Side-chain changes in a minibinder for a bacterial PIN domain protein

A lone tryptophan, set in a loop near a phenylalanine, marks the binding site on this target, a bacterial PIN domain-containing protein. All structures and effects described here are model predictions, and none has been checked by experiment.

Target sequence: MRKLKIYLDTSVINFLFADDVPEFQKITEDFFENYVKKGKYLVYVSDVVIAEIEKTKHGNKKMLLLEVIEKYSLRILVLDTTSDALANVYLREKIIPPKKLEDAQHIAIATCNQMDILLSWNFKHLSNIQKQINVKIVNEKEGYFYPLILTNPMEVIYENE

Starting binder, 69 residues: QEFTFEDAVRLIRLLRIFGGVPIDEFDDISKFNMDPDNPEERELAEELKEIFKRFKEKYPNSELYDYIQ

Modelled complex:
Amino acid sequence: MRKLKIYLDTSVINFLFADDVPEFQKITEDFFENYVKKGKYLVYVSDVVIAEIEKTKHGNKKMLLLEVIEKYSLRILVLDTTSDALANVYLREKIIPPKKLEDAQHIAIATCNQMDILLSWNFKHLSNIQKQINVKIVNEKEGYFYPLILTNPMEVIYENE
Amino acid sequence: QEFTFEDAVRLIRLLRIFGGVPIDEFDDISKFNMDPDNPEERELAEELKEIFKRFKEKYPNSELYDYIQ
Repeated sequence: MRKLKIYLDTSVINFLFADDVPEFQKITEDFFENYVKKGKYLVYVSDVVIAEIEKTKHGNKKMLLLEVIEKYSLRILVLDTTSDALANVYLREKIIPPKKLEDAQHIAIATCNQMDILLSWNFKHLSNIQKQINVKIVNEKEGYFYPLILTNPMEVIYENE
Repeated sequence: QEFTFEDAVRLIRLLRIFGGVPIDEFDDISKFNMDPDNPEERELAEELKEIFKRFKEKYPNSELYDYIQ
């Protein structure tokens, strides 16, 4: 059985440091330590994720976030012309608000690179069922038929029960 | 404890169902993307409101709010 390809948005990395919501932090730590580190998935981020981290004003926090990518050997995908075009389709179709272009770019990069799962703590714009349905509809209109699941880290750490 | 790890697991599941719609404390489940005449869906919506109320009481200023409201 081939390993699932999982794309992480920036929120999954951020929540390793979410001391203000320890239950979510603990789930996130479990995902990285017991699944990513143990090689149970092929795990990706993108240059969009790196760019979002680089906007962090506090230099120590920025460094800690960037070090996660190296520590867990995360693979890096690129925002190219094709994925940028698809991201703008998501804005035009109003499934992602224009102020949230980076969220559209996460979905587009995951779609164009045939990821199995986009993982995010962003319930509002990414990891919800209605969004997954709307993304599927738009993807198929644009000729992208590879199925993409939009979910959160908890849903990928309980499969061994 | 008012908000438990079991509450967090349940909240996460319910937010995947309802997370694209703002959750209002004033019992306005008409804003949820659900069939208002379906008692099972109404029960899930009411459960989410109750768990989220306990979450807000325990964590009034968490990073999570940027991702659910």

That tryptophan is target Trp121, which joins Phe15, Phe24, Phe123 and Met154 in a hydrophobic surface bordered by acidic Asp20 and Glu23. Each variant is made from and compared with the reference, the best design so far, initially the starting binder. Changes carry forward only when a variant becomes the reference.

1. Problem: Binder Glu6, in helix 1, has no lasting contact with the target. What does reversing its charge with p.Glu6Lys do? Solution: The change is predicted to be tolerated, and the reference stays. The lysine also finds no steady partner, which probably explains the indifference.

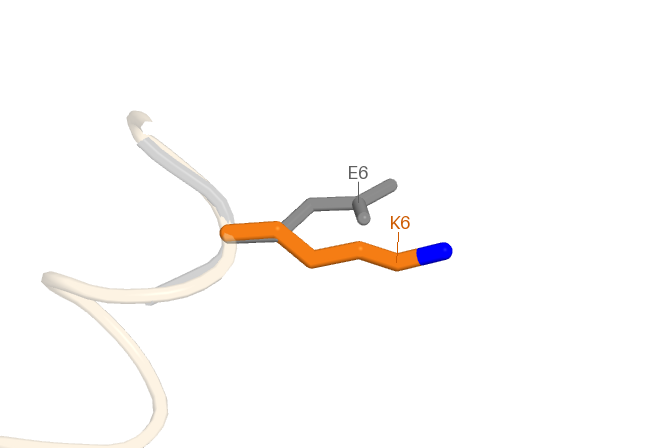
The p.Glu6Lys site, with the old side chain gray and the new one orange; target residues, blue in close-ups, are too distant to appear here. The close-ups each come from a single predicted structure, whose polar contacts are dashed; a bond that most other predictions lack is treated as absent in the text.

2. Problem: The binder's last residue, Gln69, hydrogen-bonds through its backbone to target Lys124. Does shortening it with p.Gln69Asn matter? Solution: Predicted stability is essentially unchanged, so the reference is kept. Asparagine makes the same bond, which presumably depends little on side-chain length, although binder Glu63 loses contact with target Phe15.

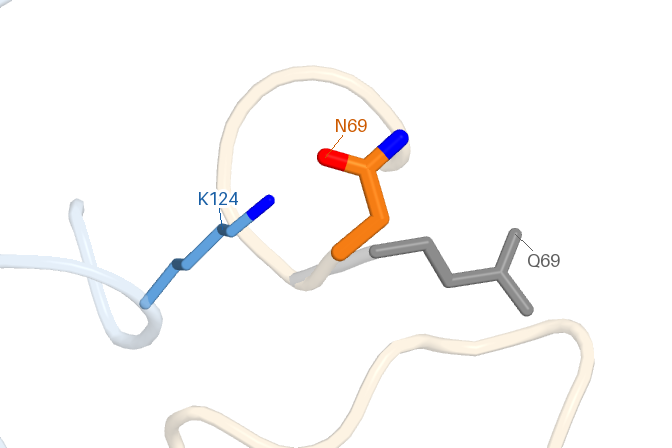
The p.Gln69Asn change beside target Lys124.

3. Problem: Binder Glu43, in helix 2, does not steadily engage the target. How does p.Glu43Ala fare? Solution: It is predicted to be neutral and is not adopted. Alanine makes no regular contact either, suggesting that the interface asks little of this position.

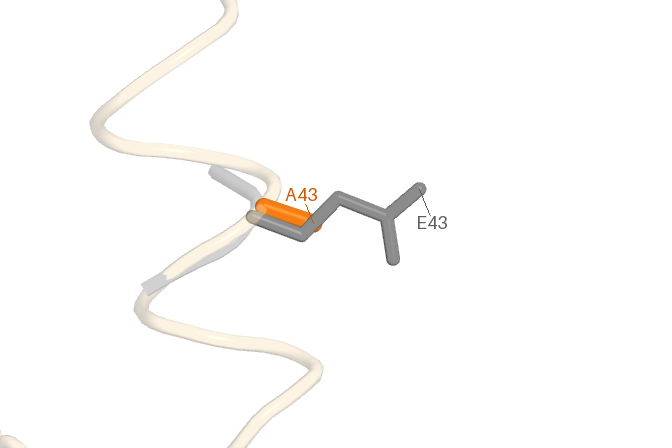
The p.Glu43Ala site, with no target residue near enough to draw.

4. Problem: Binder loop residue Tyr59 rests on target Pro22 and Glu23 and hydrogen-bonds to the latter. What follows from p.Tyr59His? Solution: Histidine is predicted to be tolerated, without displacing the reference. It keeps those contacts, touches target Val21 and bonds to the backbone of target Asp20, which binder Ser62 now also meets. Either polar ring seems adequate, and the extra contacts bring no evident gain.

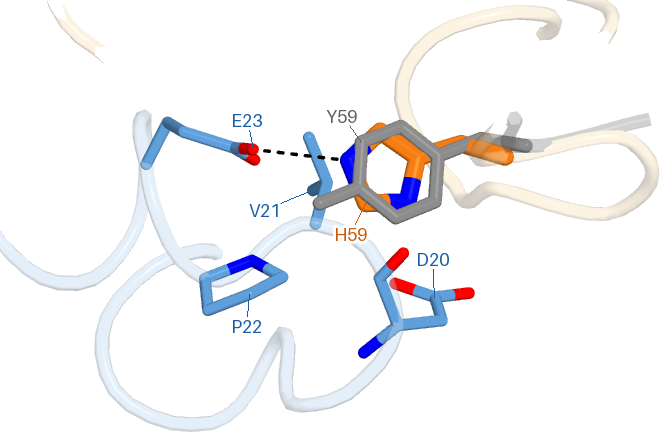
The p.Tyr59His change with target Asp20, Val21, Pro22 and Glu23.

5. Problem: Binder Ile12, in helix 1, nestles among target Phe24, Trp121, Phe123 and Met154, and binder loop residue Asn33 hydrogen-bonds to target Gln130. Binder Tyr67, in helix 3, lies against target Ser11, Phe15, Trp121 and Asn122, pairing backbones with Phe123 and Lys124. What does p.Ile12Phe/p.Asn33Leu/p.Tyr67Phe do? Solution: It is predicted to destabilize the complex greatly and is discarded. Binder Phe12 additionally reaches target Ile27, binder Leu33 loses the hydrogen bond, and binder Phe67 leaves target Trp121. Binder Glu63 also gives up target Phe15 and its bond to Asp20. Crowding or lost polar bonds could contribute, but this variant cannot separate them.

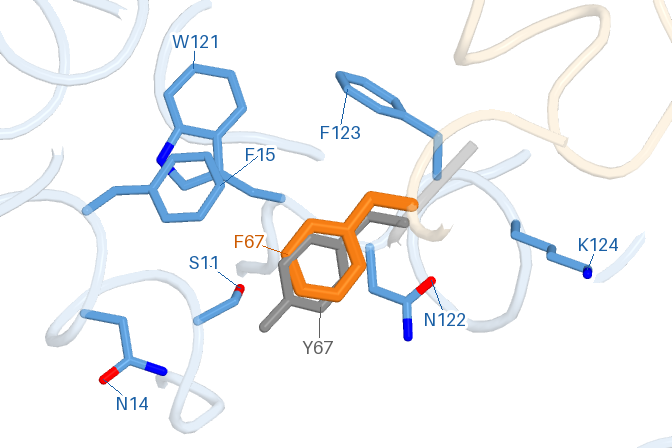
The p.Tyr67Phe change with target residues including Phe15, Trp121, Phe123 and Lys124.

6. Problem: Binder Leu64, in helix 3, sits against target Phe15, Phe24 and Phe123. What happens when p.Leu64Phe adds another ring? Solution: The variant is predicted to be about as stable as the reference, which stands. Phenylalanine keeps these partners and adds target Val21, while binder Tyr67 loses target Trp121. This patch apparently accepts either large hydrophobic side chain.

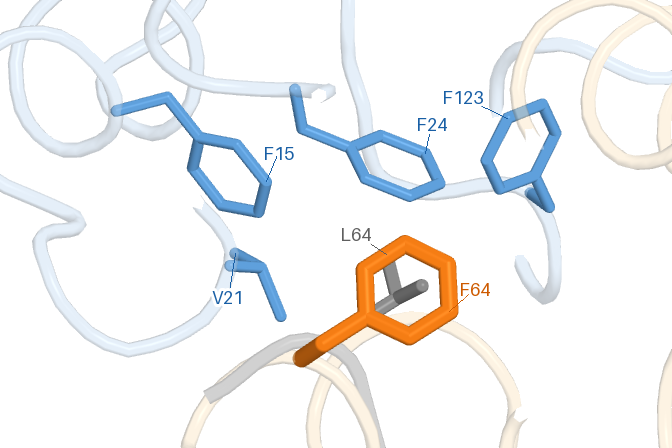
The p.Leu64Phe change among target Phe15, Val21, Phe24 and Phe123.

7. Problem: Binder Phe5, early in helix 1, covers target Glu23 and Ile27. What is the effect of p.Phe5Leu? Solution: The change is predicted to be damaging, and phenylalanine stays. Leucine still meets target Glu23 but no longer Ile27, so the ring's longer reach probably supplies useful hydrophobic contact.

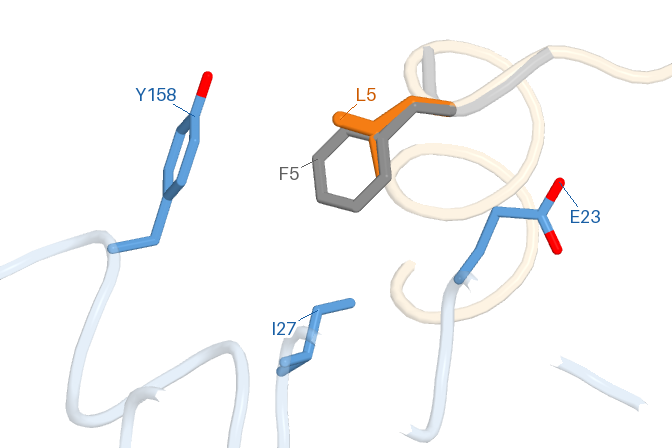
The p.Phe5Leu change with target Glu23, Ile27 and Tyr158.

8. Problem: Binder Ile12 contacts target Phe24, Trp121, Phe123 and Met154. How does p.Ile12Phe behave alone? Solution: It is predicted to destabilize the complex severely, so the reference holds. The ring retains these neighbours and adds target Ile27, while binder Glu63 comes away from target Phe15. The contacts alone do not explain so large a loss, but a rigid ring may fit poorly where a compact, branched side chain sat. This change could suffice to account for variant 5.

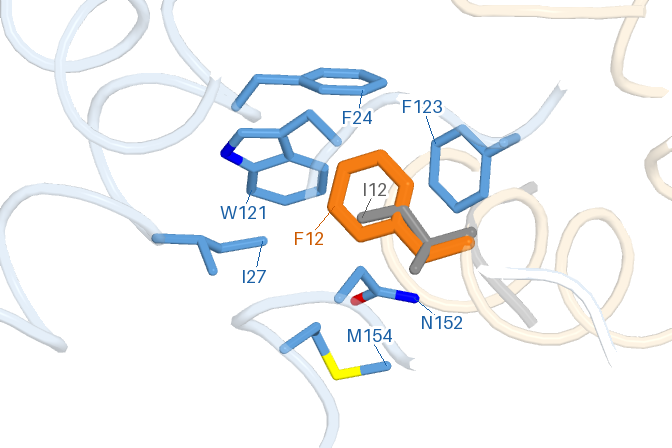
The p.Ile12Phe change amid target Phe24, Ile27, Trp121, Phe123, Asn152 and Met154.

9. Problem: Binder Lys49 and Phe52, in helix 2, lack steady target contacts, whereas Ile12 faces the target's aromatic cluster. What comes of p.Ile12Phe/p.Lys49Leu/p.Phe52Tyr? Solution: The combination is predicted to be very damaging and is dropped. Neither new helix 2 residue engages the target. Binder Phe12 again reaches target Ile27, and binder Ile68 loses target Phe123. Given variant 8, the ring at position 12 is the likely cause.

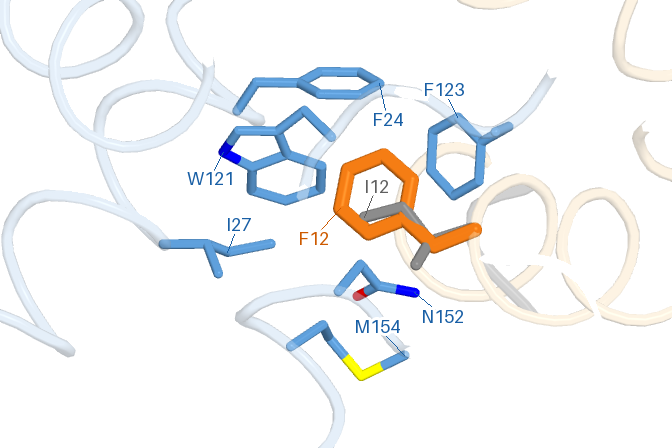
The p.Ile12Phe change in this variant, with target residues including Phe24, Ile27, Trp121 and Phe123.

10. Problem: Binder Arg16, in helix 1, pairs backbones with target Ile129, leans on Ile129 and Thr151, and hydrogen-bonds to Gln132, Thr151 and the Leu150 backbone. Binder loop residue Ser62 grazes target Asp20 and Val21, and binder Tyr67 lies against target Phe15 and the Trp121 loop. How does p.Arg16Asn/p.Ser62His/p.Tyr67Phe fare? Solution: A large destabilization is predicted, and the reference remains. Binder Asn16 keeps only the contacts with target Ile129, while binder Phe67 preserves the tyrosine's. Binder His62 bonds to target Asp20 and touches Val21, but binder Glu63 loses target Phe15 and Asp20. No single change can be blamed.

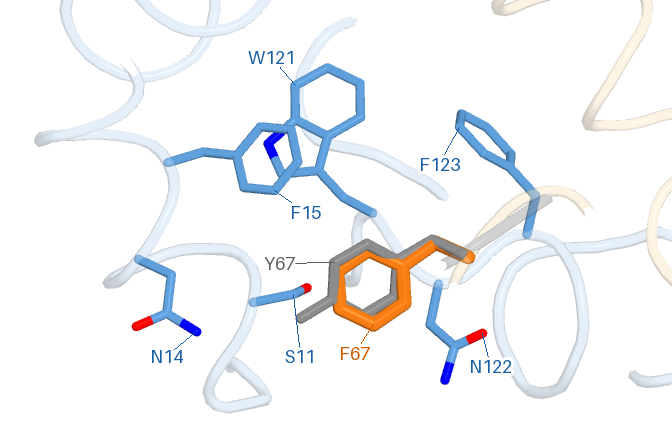
The p.Tyr67Phe change with target Ser11, Asn14, Phe15, Trp121, Asn122 and Phe123.

11. Problem: Binder Phe55, in helix 2, touches target Val21. What does removing its ring with p.Phe55Ala do? Solution: This is predicted to stabilize the complex, and the variant becomes the reference. Alanine has no steady target contact, but binder Leu64 takes up target Val21 and binder Gly19 pairs backbones with target Lys124. Binder Asn33, Glu63 and Ile68 lose target Gln130, Phe15 and Phe123, respectively. Less bulk may let the binder settle into a better position.

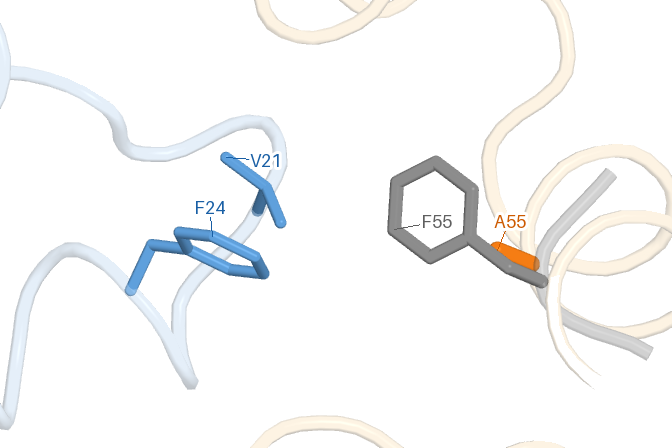
The p.Phe55Ala change near target Val21 and Phe24.

12. Problem: In the new reference, binder Ile12 still meets target Phe24, Trp121, Phe123 and Met154. What results from p.Ile12Arg? Solution: Arginine is predicted to be highly damaging and is not kept. It forms a salt bridge with target Glu155 but loses Trp121, and binder Arg13 and Leu64 part from target Met154 and Val21, respectively. The ion pair probably cannot repay the cost of fitting a long, charged side chain into a hydrophobic hollow.

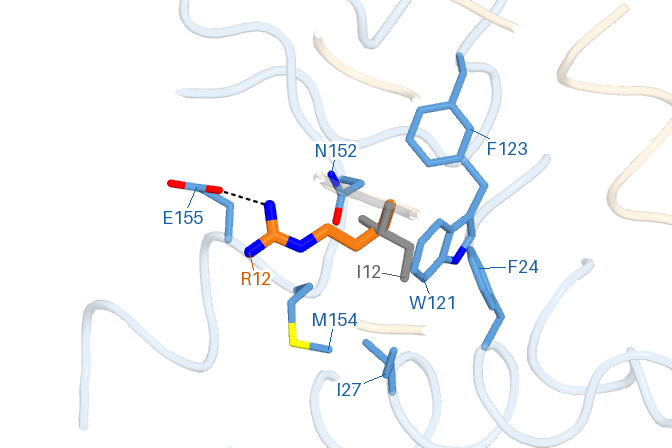
The p.Ile12Arg change with target residues including Phe24, Trp121, Phe123, Met154 and Glu155.

13. Problem: Binder Leu15, in helix 1, rests on target Phe123. How does the complex respond to p.Leu15Glu? Solution: The change is predicted to destabilize it, so leucine remains. Glutamate still touches the ring, but the bond between binder Gly19 and target Lys124 disappears. A carboxylate is likely a poor partner for this nonpolar surface.

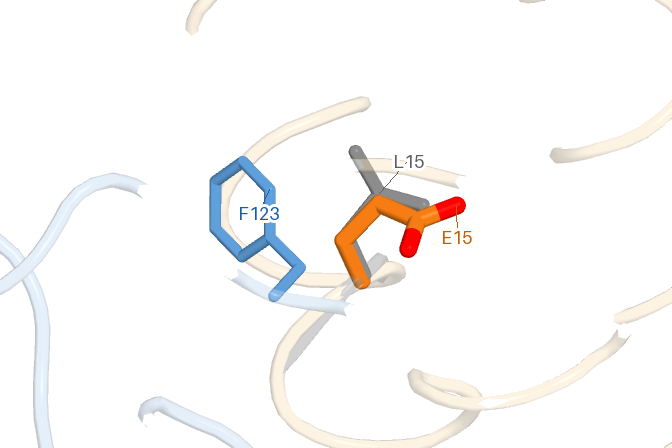
The p.Leu15Glu change beside target Phe123.

14. Problem: Binder Gly19, in a loop, shares a backbone hydrogen bond with target Lys124. What does adding a side chain with p.Gly19Asp do? Solution: The predicted effect is damaging, leaving the reference in place. Aspartate touches target Gln130, and the backbone bond is gone. Glycine may permit a loop shape or close approach that aspartate hinders.

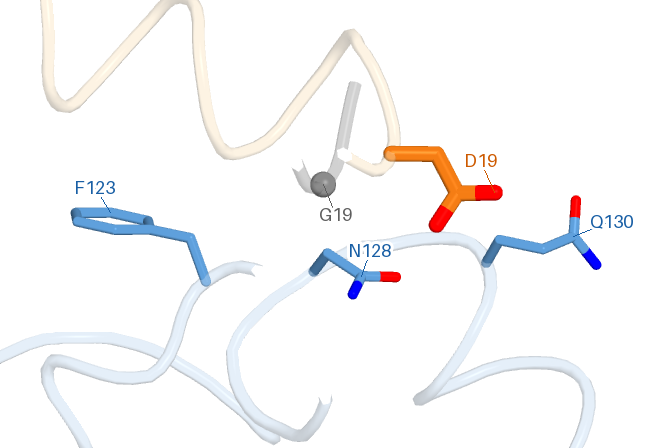
The p.Gly19Asp change with target Phe123, Asn128 and Gln130.

15. Problem: Binder Arg16 reaches target Ile129, Gln132, Leu150 and Thr151. Binder Glu63, in helix 3, and Gln69 make backbone hydrogen bonds to target Asp20 and Lys124, respectively. What follows from p.Arg16Asp/p.Glu63Thr/p.Gln69Asn? Solution: The set is predicted to be advantageous and joins p.Phe55Ala in a new reference. Binder Asp16 keeps only the backbone pairing and packing with target Ile129, and binder Asn69 merely brushes target Lys124. Binder Thr63 retains its backbone bond and adds a side-chain bond to target Asp20, whose backbone now bonds to binder Ser62. Binder Ile68 regains target Phe123. Offering an acidic residue a hydroxyl instead of another carboxylate plausibly helps, though no variant isolates that change.

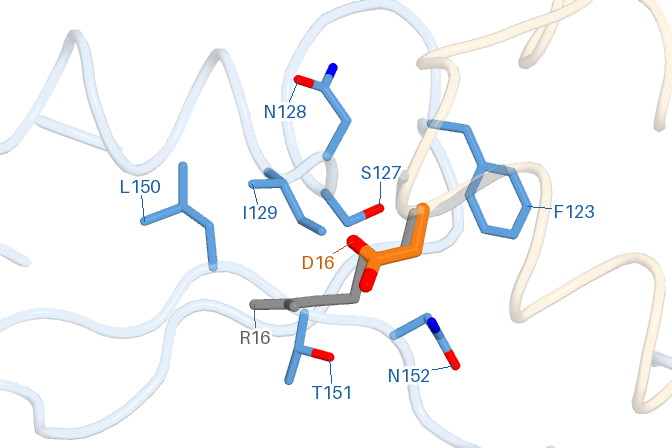
The p.Arg16Asp change with target residues including Ile129, Leu150 and Thr151.

16. Problem: Binder Ala8, in helix 1, touches target Glu23, binder Leu15 meets target Phe123, and binder Leu64 contacts target Phe15, Val21 and Phe24. What does p.Ala8Lys/p.Leu15Ile/p.Leu64Asp do? Solution: It is predicted to be severely damaging and is set aside. The binder can no longer be placed reliably, so its new contacts are unknown. Burying aspartate among aromatic rings or crowding lysine into alanine's space could be responsible, but the changes are not examined separately.

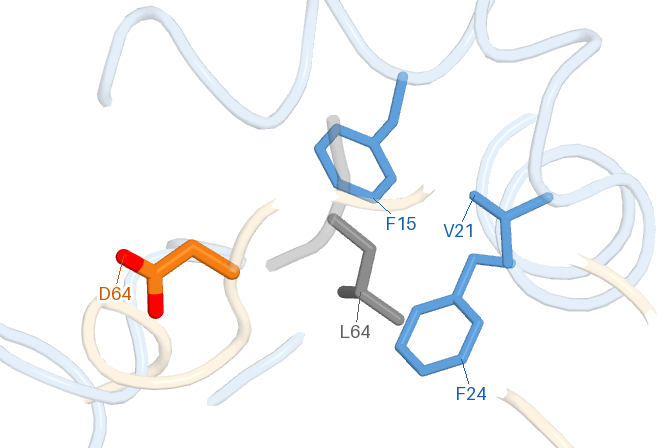
The p.Leu64Asp change, laid onto the earlier design's pose, with target Phe15, Val21 and Phe24.

The best design overall is variant 15, which differs from the start by p.Arg16Asp/p.Phe55Ala/p.Glu63Thr/p.Gln69Asn. Together these changes are predicted to stabilize the complex greatly, and the interface is modelled with confidence.

Final binder: QEFTFEDAVRLIRLLDIFGGVPIDEFDDISKFNMDPDNPEERELAEELKEIFKRAKEKYPNSTLYDYIN

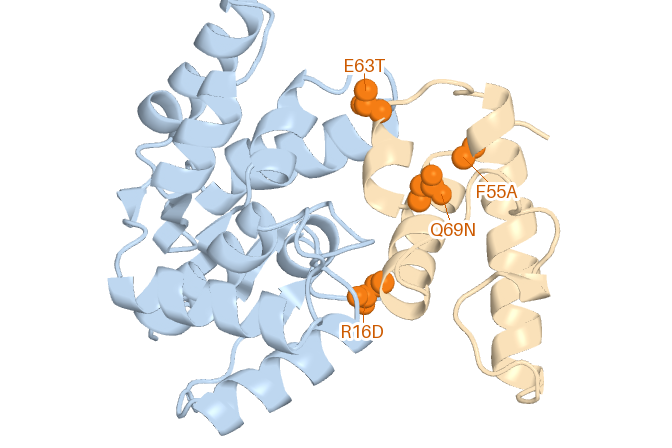
The whole final complex, with the target pale blue, the binder pale orange and the side chains that differ from the start as orange spheres.

What does this target want from a binder? The predictions favor well-fitted hydrophobic side chains on helices 1 and 3. On the binder, that means compact isoleucine at 12, far-reaching phenylalanine at 5, leucine at 15, and leucine or phenylalanine at 64. Binder Tyr67 lies along the target's Trp121 loop and pairs backbones with it, although the value of its hydroxyl is unresolved.

Around that core, the predictions favor alanine over phenylalanine at binder position 55 and glycine over aspartate at 19. In the best design, binder Ser62 and Thr63 hydrogen-bond to target Asp20, while binder Lys58 and a polar ring at 59 engage target Glu23. Binder position 16 holds target Ile129 through its backbone without needing arginine. The predictions argue against a bulky ring or long charged side chain at 12, an acid at 15 and, less certainly, charges at 8 or 64.